A minibinder for the capsid protein of Tomato pseudo-curly top virus

An arginine projected from a strand of the target, offering a charged tip for salt bridges and a long aliphatic stem for packing. It lay on a β-sheet face of the capsid protein of Tomato pseudo-curly top virus, among mostly small side chains and a second arginine. The structures and the direction of every change in binding described here came from computation, and none was checked by experiment.

Target sequence: MPYKRKLTSYFPQSKRFRGAKSGMAVVKTSASRRLYKKGKRKPDRIKTYTYAFSSICTDKGTIVYMNSWSLGLGPQQRSSDIEILKSMYIRLTVALSENAASQVKTYVVKWALIVDQVPGETLVGVADVYKTCPSPYPYVQCAYIADDNHSRFQVLRSGFLSLSGNGLAVGSSTRTGCPAMKNMASINKFCKNLNVRCVYDADSATGDIASIKRGAVYLVIWPDVEIRYGFSCTMYHRNGNA

Starting binder sequence: MKKLNKKEIDRLQNMLLAYYMYVDAGENDELGYFLMSKDIREYIAKYIKEVFGLSEDTELTKEILVDLMQEAHNHQ

Predicted structure:
């Protein structure tokens, strides 16, 4: 599959992957070659990593570990054990189930992009990061980072999405003034100037949660009703040892 | 890939994610979630294939959709 990776080639395509392969104009970094002139320092190349995921999320929430970059020479690989996350696009779409949409009710989804400066061997859960109001109403709207975790977890961006059931199952399903799109919500956000210093274990070529020592980036998704979500992101990062 | 302006790229990225969610939901027998109607998903699939110059027979798998998301970002 020679070109799959490049739209070029893939759009029909072939070598896996990847190397040589695959891909885009960046099997070898073309920016790097153009900027590499006699007598000038080679500037740090910005690499990009695109990732997407979709699943069901309960009212317990979920954490997505974002910067799982393996070490290597490929266009989507980190080049060192220290990387700087410069910026990213985040797209998150959430959707109600048909059952939830048939209720005349408003729902809330919290989202947050956070940094864990002391990541452990396993991925944290939402309850490890956030606390809610004391009983009897542990509403997601009251979520806060506990004081004893303030230095460990830093919020880069956050917000809420609102969804509502529109009662389609009760009313006319053929009415055009009440489309199903009220049962979905999304964000499209370009996060500039993040400048997160991501430090990986020097002895590891992976980027999994056990291999990152500092600057793990998480997306928190936390609804008050079971939802389906999908996200995509493109992260822009560079070598941090320069 | 056709030349698109910044607003058109943003819309394309939204369509790519929506179709990704449809494919993933189908693979997991979760189509009971309210993602999009048949007419809309057929329009989105056709638009994606036109923009990237893919044949009408191309199956838009999750892997292919992520590659297309990356390519669309490379045009920005």
């Amino acid at each position: 599959m020679p070109y799959k990776r490049k739209l070029t080639s893939y759009f029909p395509q072939s070598k896996r992957f990847r190397g040589a392969k695959s891909g885009m104009a960046v099997v070898k970094t073309s920016a790097s070659r153009r900027l590499y002139k006699k007598g000038k320092r080679k500037p740090d190349r910005i690499k990009t990593y695109t990732y997407a995921f979709s699943s069901i999320c309960t009212d317990k929430g979920t954490i997505v570990y974002m910067n799982s970059w393996s070490l290597g020479l490929g266009p989507q690989q980190r080049s060192s054990d220290i990387e700087i996350l410069k910026s990213m696009y985040i797209r998150l779409t959430v959707a109600l189930s048909e059952n939830a949409a048939s209720q005349v009710k408003t729902y809330v989804v919290k989202w947050a992009l956070i940094v864990d400066q002391v990541p452990g061997e396993t991925l944290v859960g939402v309850a490890d990061v956030y606390k809610t109001c004391p009983s009897p109403y542990p509403y997601v709207q009251c979520a806060y980072i506990a004081d004893d975790n303030h230095s460990r977890f830093q919020v880069l961006r956050s917000g809420f999405l609102s969804l509502s059931g529109n009662g389609l199952a009760v009313g006319s399903s053929t009415r055009t003034g009440c489309p199903a799109m009220k049962n979905m919500a999304s964000i499209n956000k370009f996060c500039k100037n993040l400048n997160v210093r991501c430090v990986y274990d020097a002895d590891s070529a992976t980027g999994d949660i056990a291999s990152i020592k500092r600057g793990a980036v998480y997306l928190v998704i936390w609804p008050d009703v079971e939802i389906r979500y999908g996200f995509s992101c493109t992260m822009y990062h560079r070598n941090g040892n320069a | 890939m056709k030349k698109l302006n910044k607003k058109e790229i943003d819309r394309l990225q939204n369509m790519l994610l929506a179709y990704y969610m449809y494919v993933d939901a189908g693979e997991n027998d979760e189509l009971g979630y309210f993602l999009m109607s048949k007419d809309i998903r057929e329009y989105i699939a056709k638009y994606i294939k036109e923009v990237f110059g893919l044949s009408e027979d191309t199956e838009l798998t999750k892997e292919i959709l992520v590659d297309l998301m990356q390519e669309a970002h490379n045009h920005q």

In the starting model, helix 1 of the 76-residue binder lay across the sheet. Binder D24 and E30 formed salt bridges with the first arginine, target R228, while binder D10 and N14 engaged the second, target R91. Between them, binder L17, Y20 and M21 covered the strands around target A52 and G230. The loop after helix 1 placed Y33 against target I56, S97 and E226 to R228, and helix 3 set M69, Q70 and H73 on the region around target T50, S232 and Y89. Each variant was compared with the parent sequence, meaning the best design up to that point.

Variant 1. The mutation I64→F, in helix 3, was predicted to be tolerated. Neither side chain made a lasting contact with the target. The binder shifted, gaining contacts with target K4, R5 and S97 while its A25 left target R228, for no net benefit. I64 was retained.

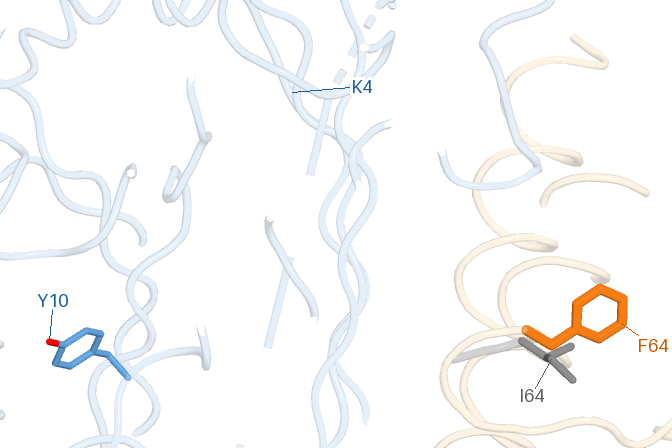
I64→F near target K4 and Y10, with the old side chain in gray, the new one in orange and target residues in blue. Only one of the repeated predictions is pictured each time, with dashes for its possible hydrogen bonds; the discussion ignores those that don't recur across predictions.

Variant 2. Q76→M, at the binder's C-terminus, left the ranking essentially unchanged. Glutamine had only grazed target Y89, whereas methionine packed against it. Other contacts were traded, with binder E30 losing its salt bridge to target R228, and the mutation was not kept.

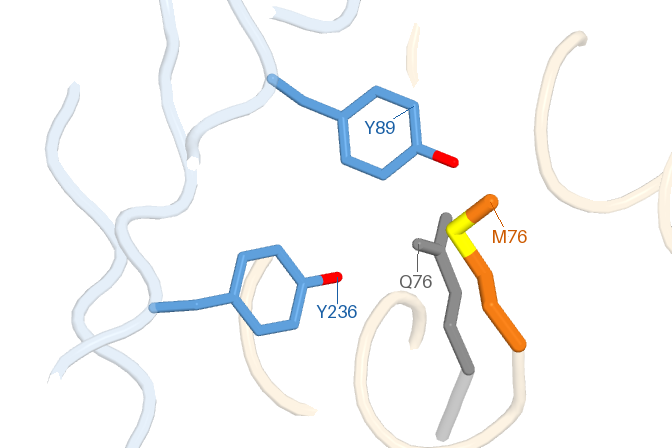
Q76→M with target Y89 and Y236.

Variant 3. With L31→Y, in the loop after helix 1, the binder outperformed the parent sequence in silico. Leucine had lacked a stable partner. In a shifted pose, the tyrosine packed against target I56, S97, E226, I227 and R228 and hydrogen-bonded to E226. These had been the partners of binder Y33, which now disengaged, so one tyrosine had replaced another. The patch appeared to suit an aromatic ring with a polar tip, although the exchange alone did not explain the gain. Y31 was carried forward.

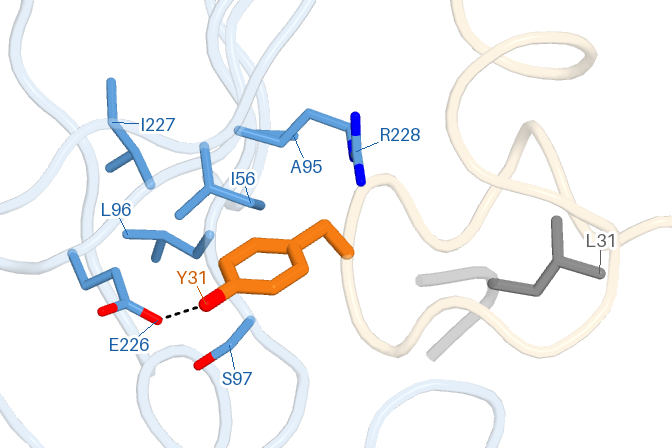
L31→Y among target I56, S97, E226, I227 and R228, with the old binder superimposed on the new pose.

Variant 4. N14→D in helix 1, combined with D67→E and N74→E in helix 3, ranked about level with the parent sequence. Position 14 exchanged hydrogen bonds to target R91 and N188 for a salt bridge to R91. The helix 3 positions, previously making little or no contact, now reached the target's N-terminal region, E67 at G19 and E74 at S22 to M24. The wider footprint brought no predicted benefit, and the mutations were set aside.

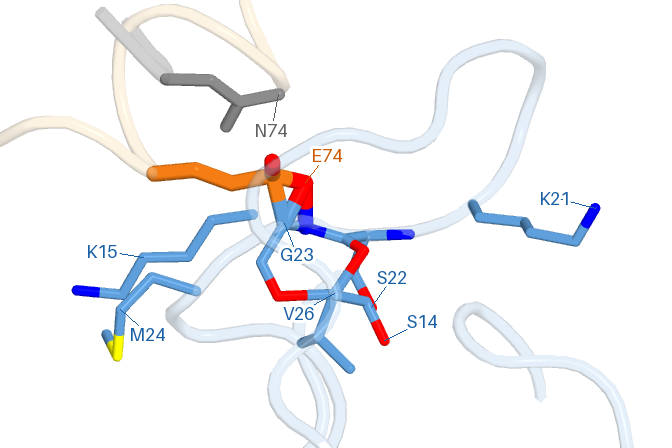
N74→E beside target K21, S22, G23 and M24.

Variant 5. D10→Y, in helix 1, was predicted to be damaging. Aspartate had formed a salt bridge with target R91, whereas tyrosine packed against target N188 and hydrogen-bonded to it. Binder N14 lost its own bond to that asparagine. A neutral ring was probably a poor exchange for a carboxylate beside the arginine, and D10 stayed.

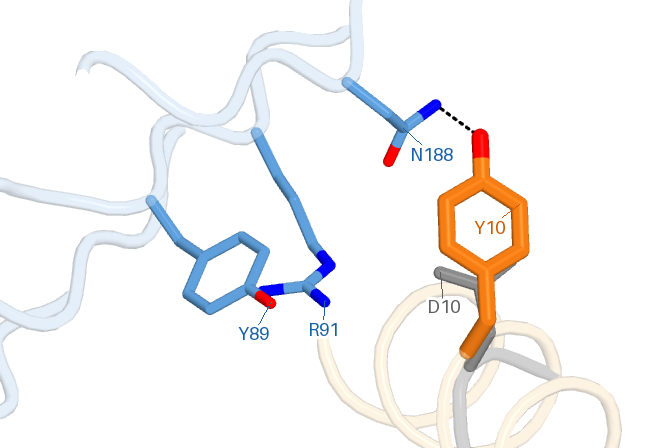
D10→Y with target Y89, R91 and N188.

Variant 6. K2→M, near the binder's N-terminus, made no appreciable difference in silico. Neither lysine nor methionine engaged the target consistently, and the contacts gained and lost elsewhere apparently balanced. The parent sequence was unchanged.

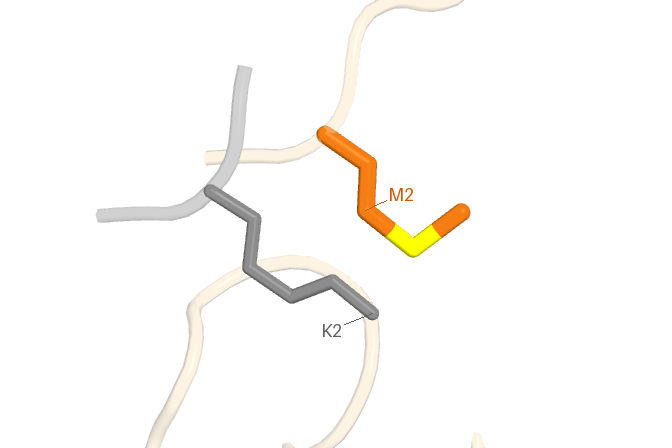
K2→M, with no target residue near enough to be drawn.

Variant 7. N14→D, together with the loop mutations Y31→P and Y33→H, ranked worse. Proline gave up all the contacts of Y31. The pose shifted and H33 moved onto target A95 to S97, I227 and R228, but it did not replace the packing on I56 or the hydrogen bond to E226. D14 again paired with target R91, while binder Q70 lost its hydrogen bonds to target T50. Because N14→D had been tolerated within variant 4, the loop was the likelier cause, though this was not isolated. None of the mutations was kept.

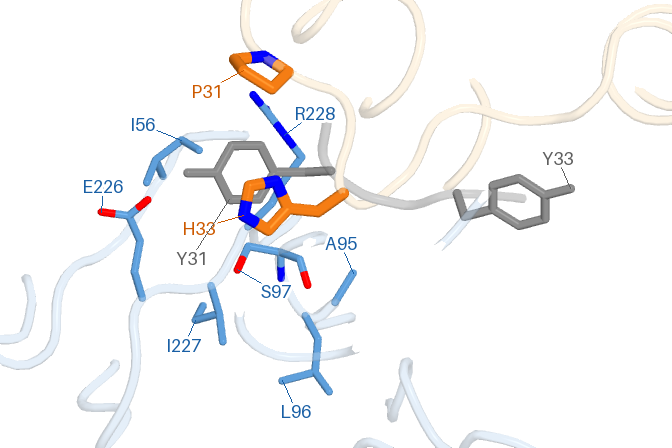
Y33→H and Y31→P near target I56, S97, E226 and R228, with the old binder superimposed on the new pose.

Variant 8. The charge reversal K38→E, in helix 2, was predicted to be tolerated. Neither residue had a regular partner on the target, which plausibly explained the indifference to charge. The parent sequence stood.

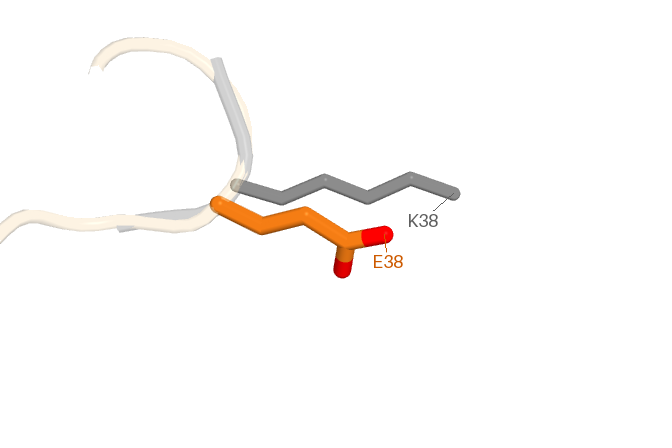
K38→E, with no target residue within drawing distance.

Variant 9. N14→E and M21→S in helix 1, with Q70→N in helix 3, underperformed severely in silico. In the parent sequence, N14 had hydrogen-bonded to target R91 and N188, M21 had covered target T93 and R228 to G230, and Q70 had hydrogen-bonded to target T48 and T50. The variant could not be placed reliably, so its contacts were unknown. Lost nonpolar packing and a shortened amide side chain were plausible causes, but no single mutation could be blamed. All were discarded.

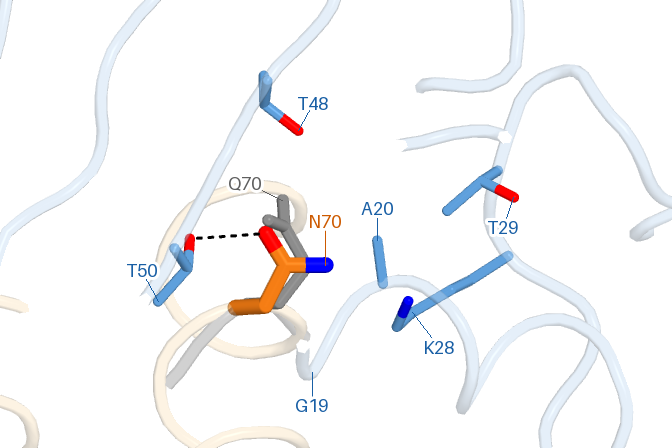
Q70→N with target residues including T48 and T50, the old binder superimposed on the new pose.

Variant 10. The loop mutations Y31→P, Y33→H and L35→P together ranked about the same as the parent sequence. P31 surrendered the tyrosine's contacts and merely brushed target E98. In the altered pose, H33 packed against target I56, S97 and E226 and hydrogen-bonded to E226, while position 35, previously unengaged, met target E98 and V170. Recovery of the I56 and E226 contacts may have distinguished this variant from variant 7, though the two also differed at positions 14 and 35. It was not adopted.

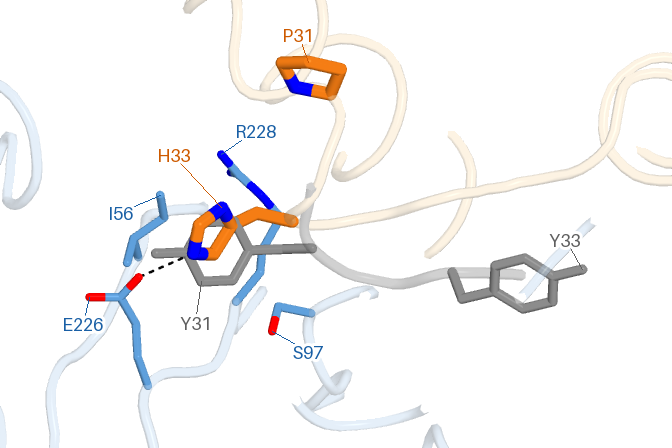
Y33→H and Y31→P with target I56, S97, E226 and R228, the old binder overlaid on the new pose.

Variant 11. On its own, D67→E in helix 3 was predicted to be neutral. The longer side chain reached target Y3, where aspartate had held no lasting contact. As in variant 4, touching the target's N-terminal region brought no evident reward, and D67 remained.

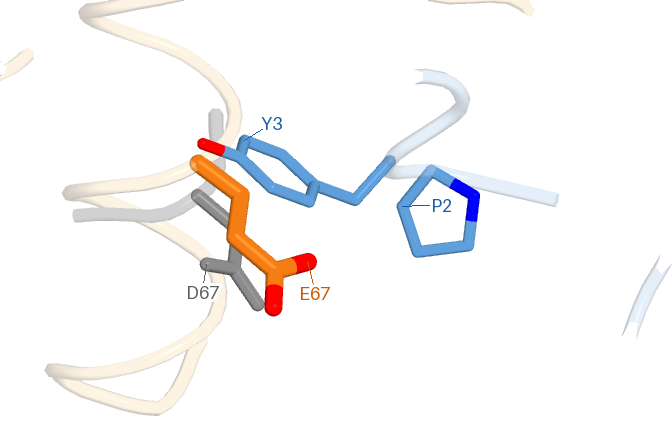
D67→E beside target P2 and Y3.

Variant 12. G26→V and N28→K, late in helix 1, joined by K38→E in helix 2, were predicted to be advantageous. None of the original residues had engaged the target steadily, and among the replacements only K28 did. It hydrogen-bonded to the backbone of target S54, despite lying near the like charge of target R228. That bond may have helped, as may replacing a flexible glycine within a helix. K38→E had been neutral alone, but the contributions could not be separated further. All three entered the parent sequence.

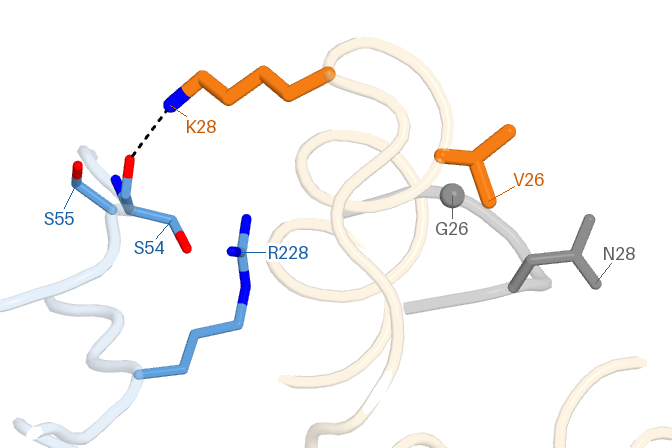
N28→K and G26→V near target S54, S55 and R228, with the old binder overlaid on the new pose.

Variant 13. M69→I, in helix 3, ranked better. Methionine had rested on target A52 and S232, and isoleucine kept S232 while exchanging A52 for T50. Further along the binder, N74 gained a hydrogen bond to target Y236, and Q76 to target Y89. The compact, branched side chain may have let this end of the binder sit more snugly on the sheet. I69 was carried forward.

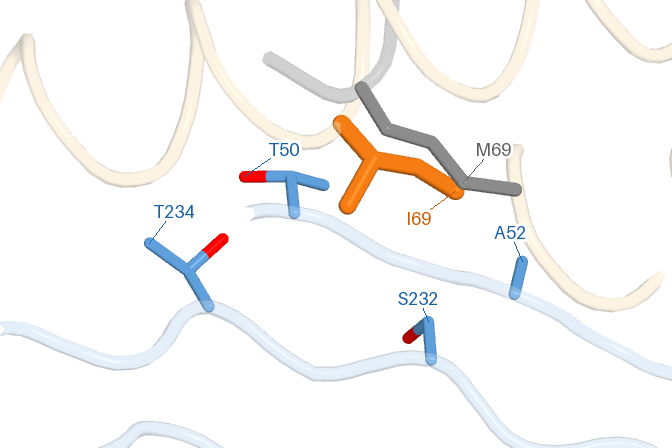
M69→I with target T50, A52, S232 and T234.

Variant 14. The C-terminal mutation Q76→Y underperformed in silico. Both residues packed against target Y89 and hydrogen-bonded to it, so the local contacts did not explain the result. However, binder Q70 lost a hydrogen bond to target T50, N74 to target Y236, and D10 to target N188. Since flexible methionine had been tolerated here in an earlier background, the rigid ring may have disturbed the seating of the binder. Q76 was retained.

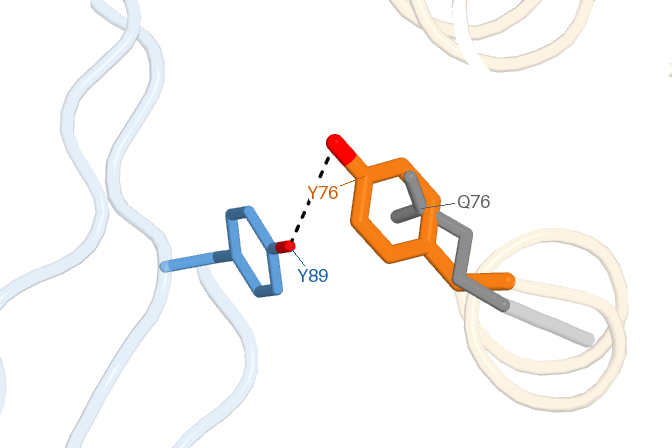
Q76→Y against target Y89.

Variant 15. N74→I, in helix 3, was predicted to be damaging. The hydrogen bond to target Y236 disappeared, and isoleucine packed against target F11 and Q13 instead. The pose shifted too, costing binder Y33, which had by now re-engaged in the parent sequence, its packing on target L96, I227 and R228. Glutamate had been tolerated at position 74 within variant 4, so a polar side chain may have been what mattered. N74 stayed.

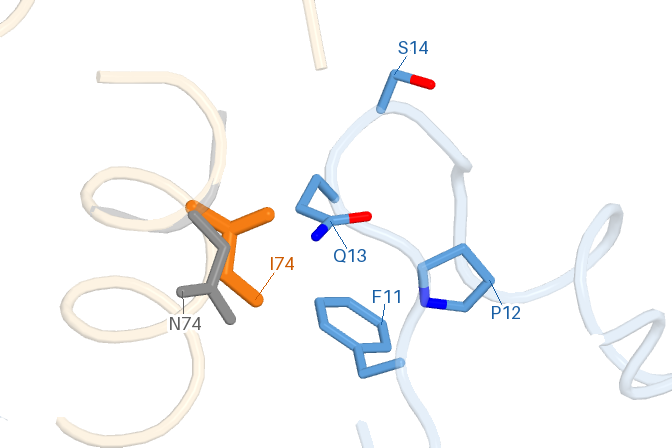
N74→I near target F11, P12, Q13 and S14, with the old binder superimposed on the new pose.

Variant 16. M21→Y, in helix 1, ranked far worse. Methionine had lain against target T93, Y229 and G230, and with tyrosine no dependable binding arrangement emerged. A glycine in a strand can leave a shallow hollow, and this one probably accommodated a pliable side chain but not a broad ring. Variant 9, which included serine here, was consistent with a need to fill that space as well. M21 was kept.

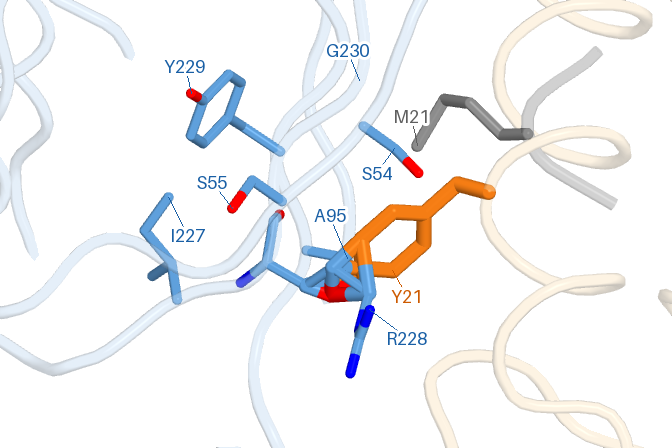
M21→Y with target S54, A95, R228, Y229 and G230.

Variant 17. Introduced alone, the loop mutation Y33→H underperformed the parent sequence in silico. Histidine kept the hydrogen bond to target E226 and the packing on I56 and S97, but lost the tyrosine's contacts with target L96, I227 and R228. As the pose moved, binder F34 also lost its backbone hydrogen bond to target L96. The larger ring seemed to support the loop in this background, although histidine had been tolerated in the remodelled loop of variant 10. Y33 was retained.

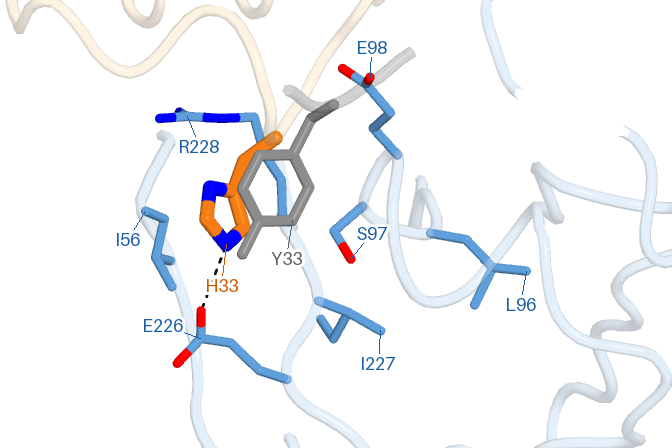
Y33→H among target I56, L96, S97, E226, I227 and R228.

The best design was variant 13, which carried G26→V, N28→K, L31→Y, K38→E and M69→I. It ranked far better than the starting binder, and its interface was predicted with confidence. In its model Y33, rather than Y31, occupied the patch beside target E226, so the lasting contribution of Y31 was unclear.

Final binder sequence: MKKLNKKEIDRLQNMLLAYYMYVDAVEKDEYGYFLMSEDIREYIAKYIKEVFGLSEDTELTKEILVDLIQEAHNHQ

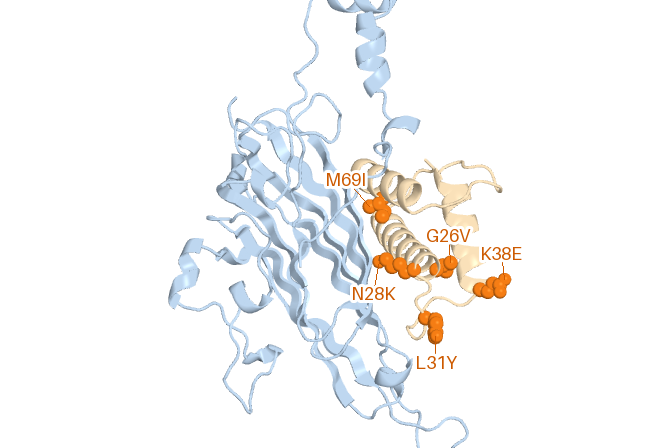
The final complex, with the target in pale blue, the binder in pale orange and side chains that differ from the start as orange spheres.

Overall, the predictions favored a helix with a nonpolar center and acidic flanks. Binder L17, Y20 and a flexible M21 covered the sheet, D10 paired with target R91, D24 and E30 paired with target R228, and K28 reached the backbone of target S54. Of these, only D10 and M21 were tested singly. In the loop, the models preferred a tyrosine that packed between target I56 and R228 and hydrogen-bonded to E226, with binder G32 and F34 pairing with the target backbone. Along helix 3 and the tail, they favored a compact I69 and polar side chains at 70, 73, 74 and 76, facing target T50, T234, Y236 and Y89 respectively. They disfavored tyrosine at binder positions 10, 76 and especially 21, isoleucine at 74, and histidine as a lone replacement for Y33. Added contacts with the target's N-terminal region brought no predicted gain.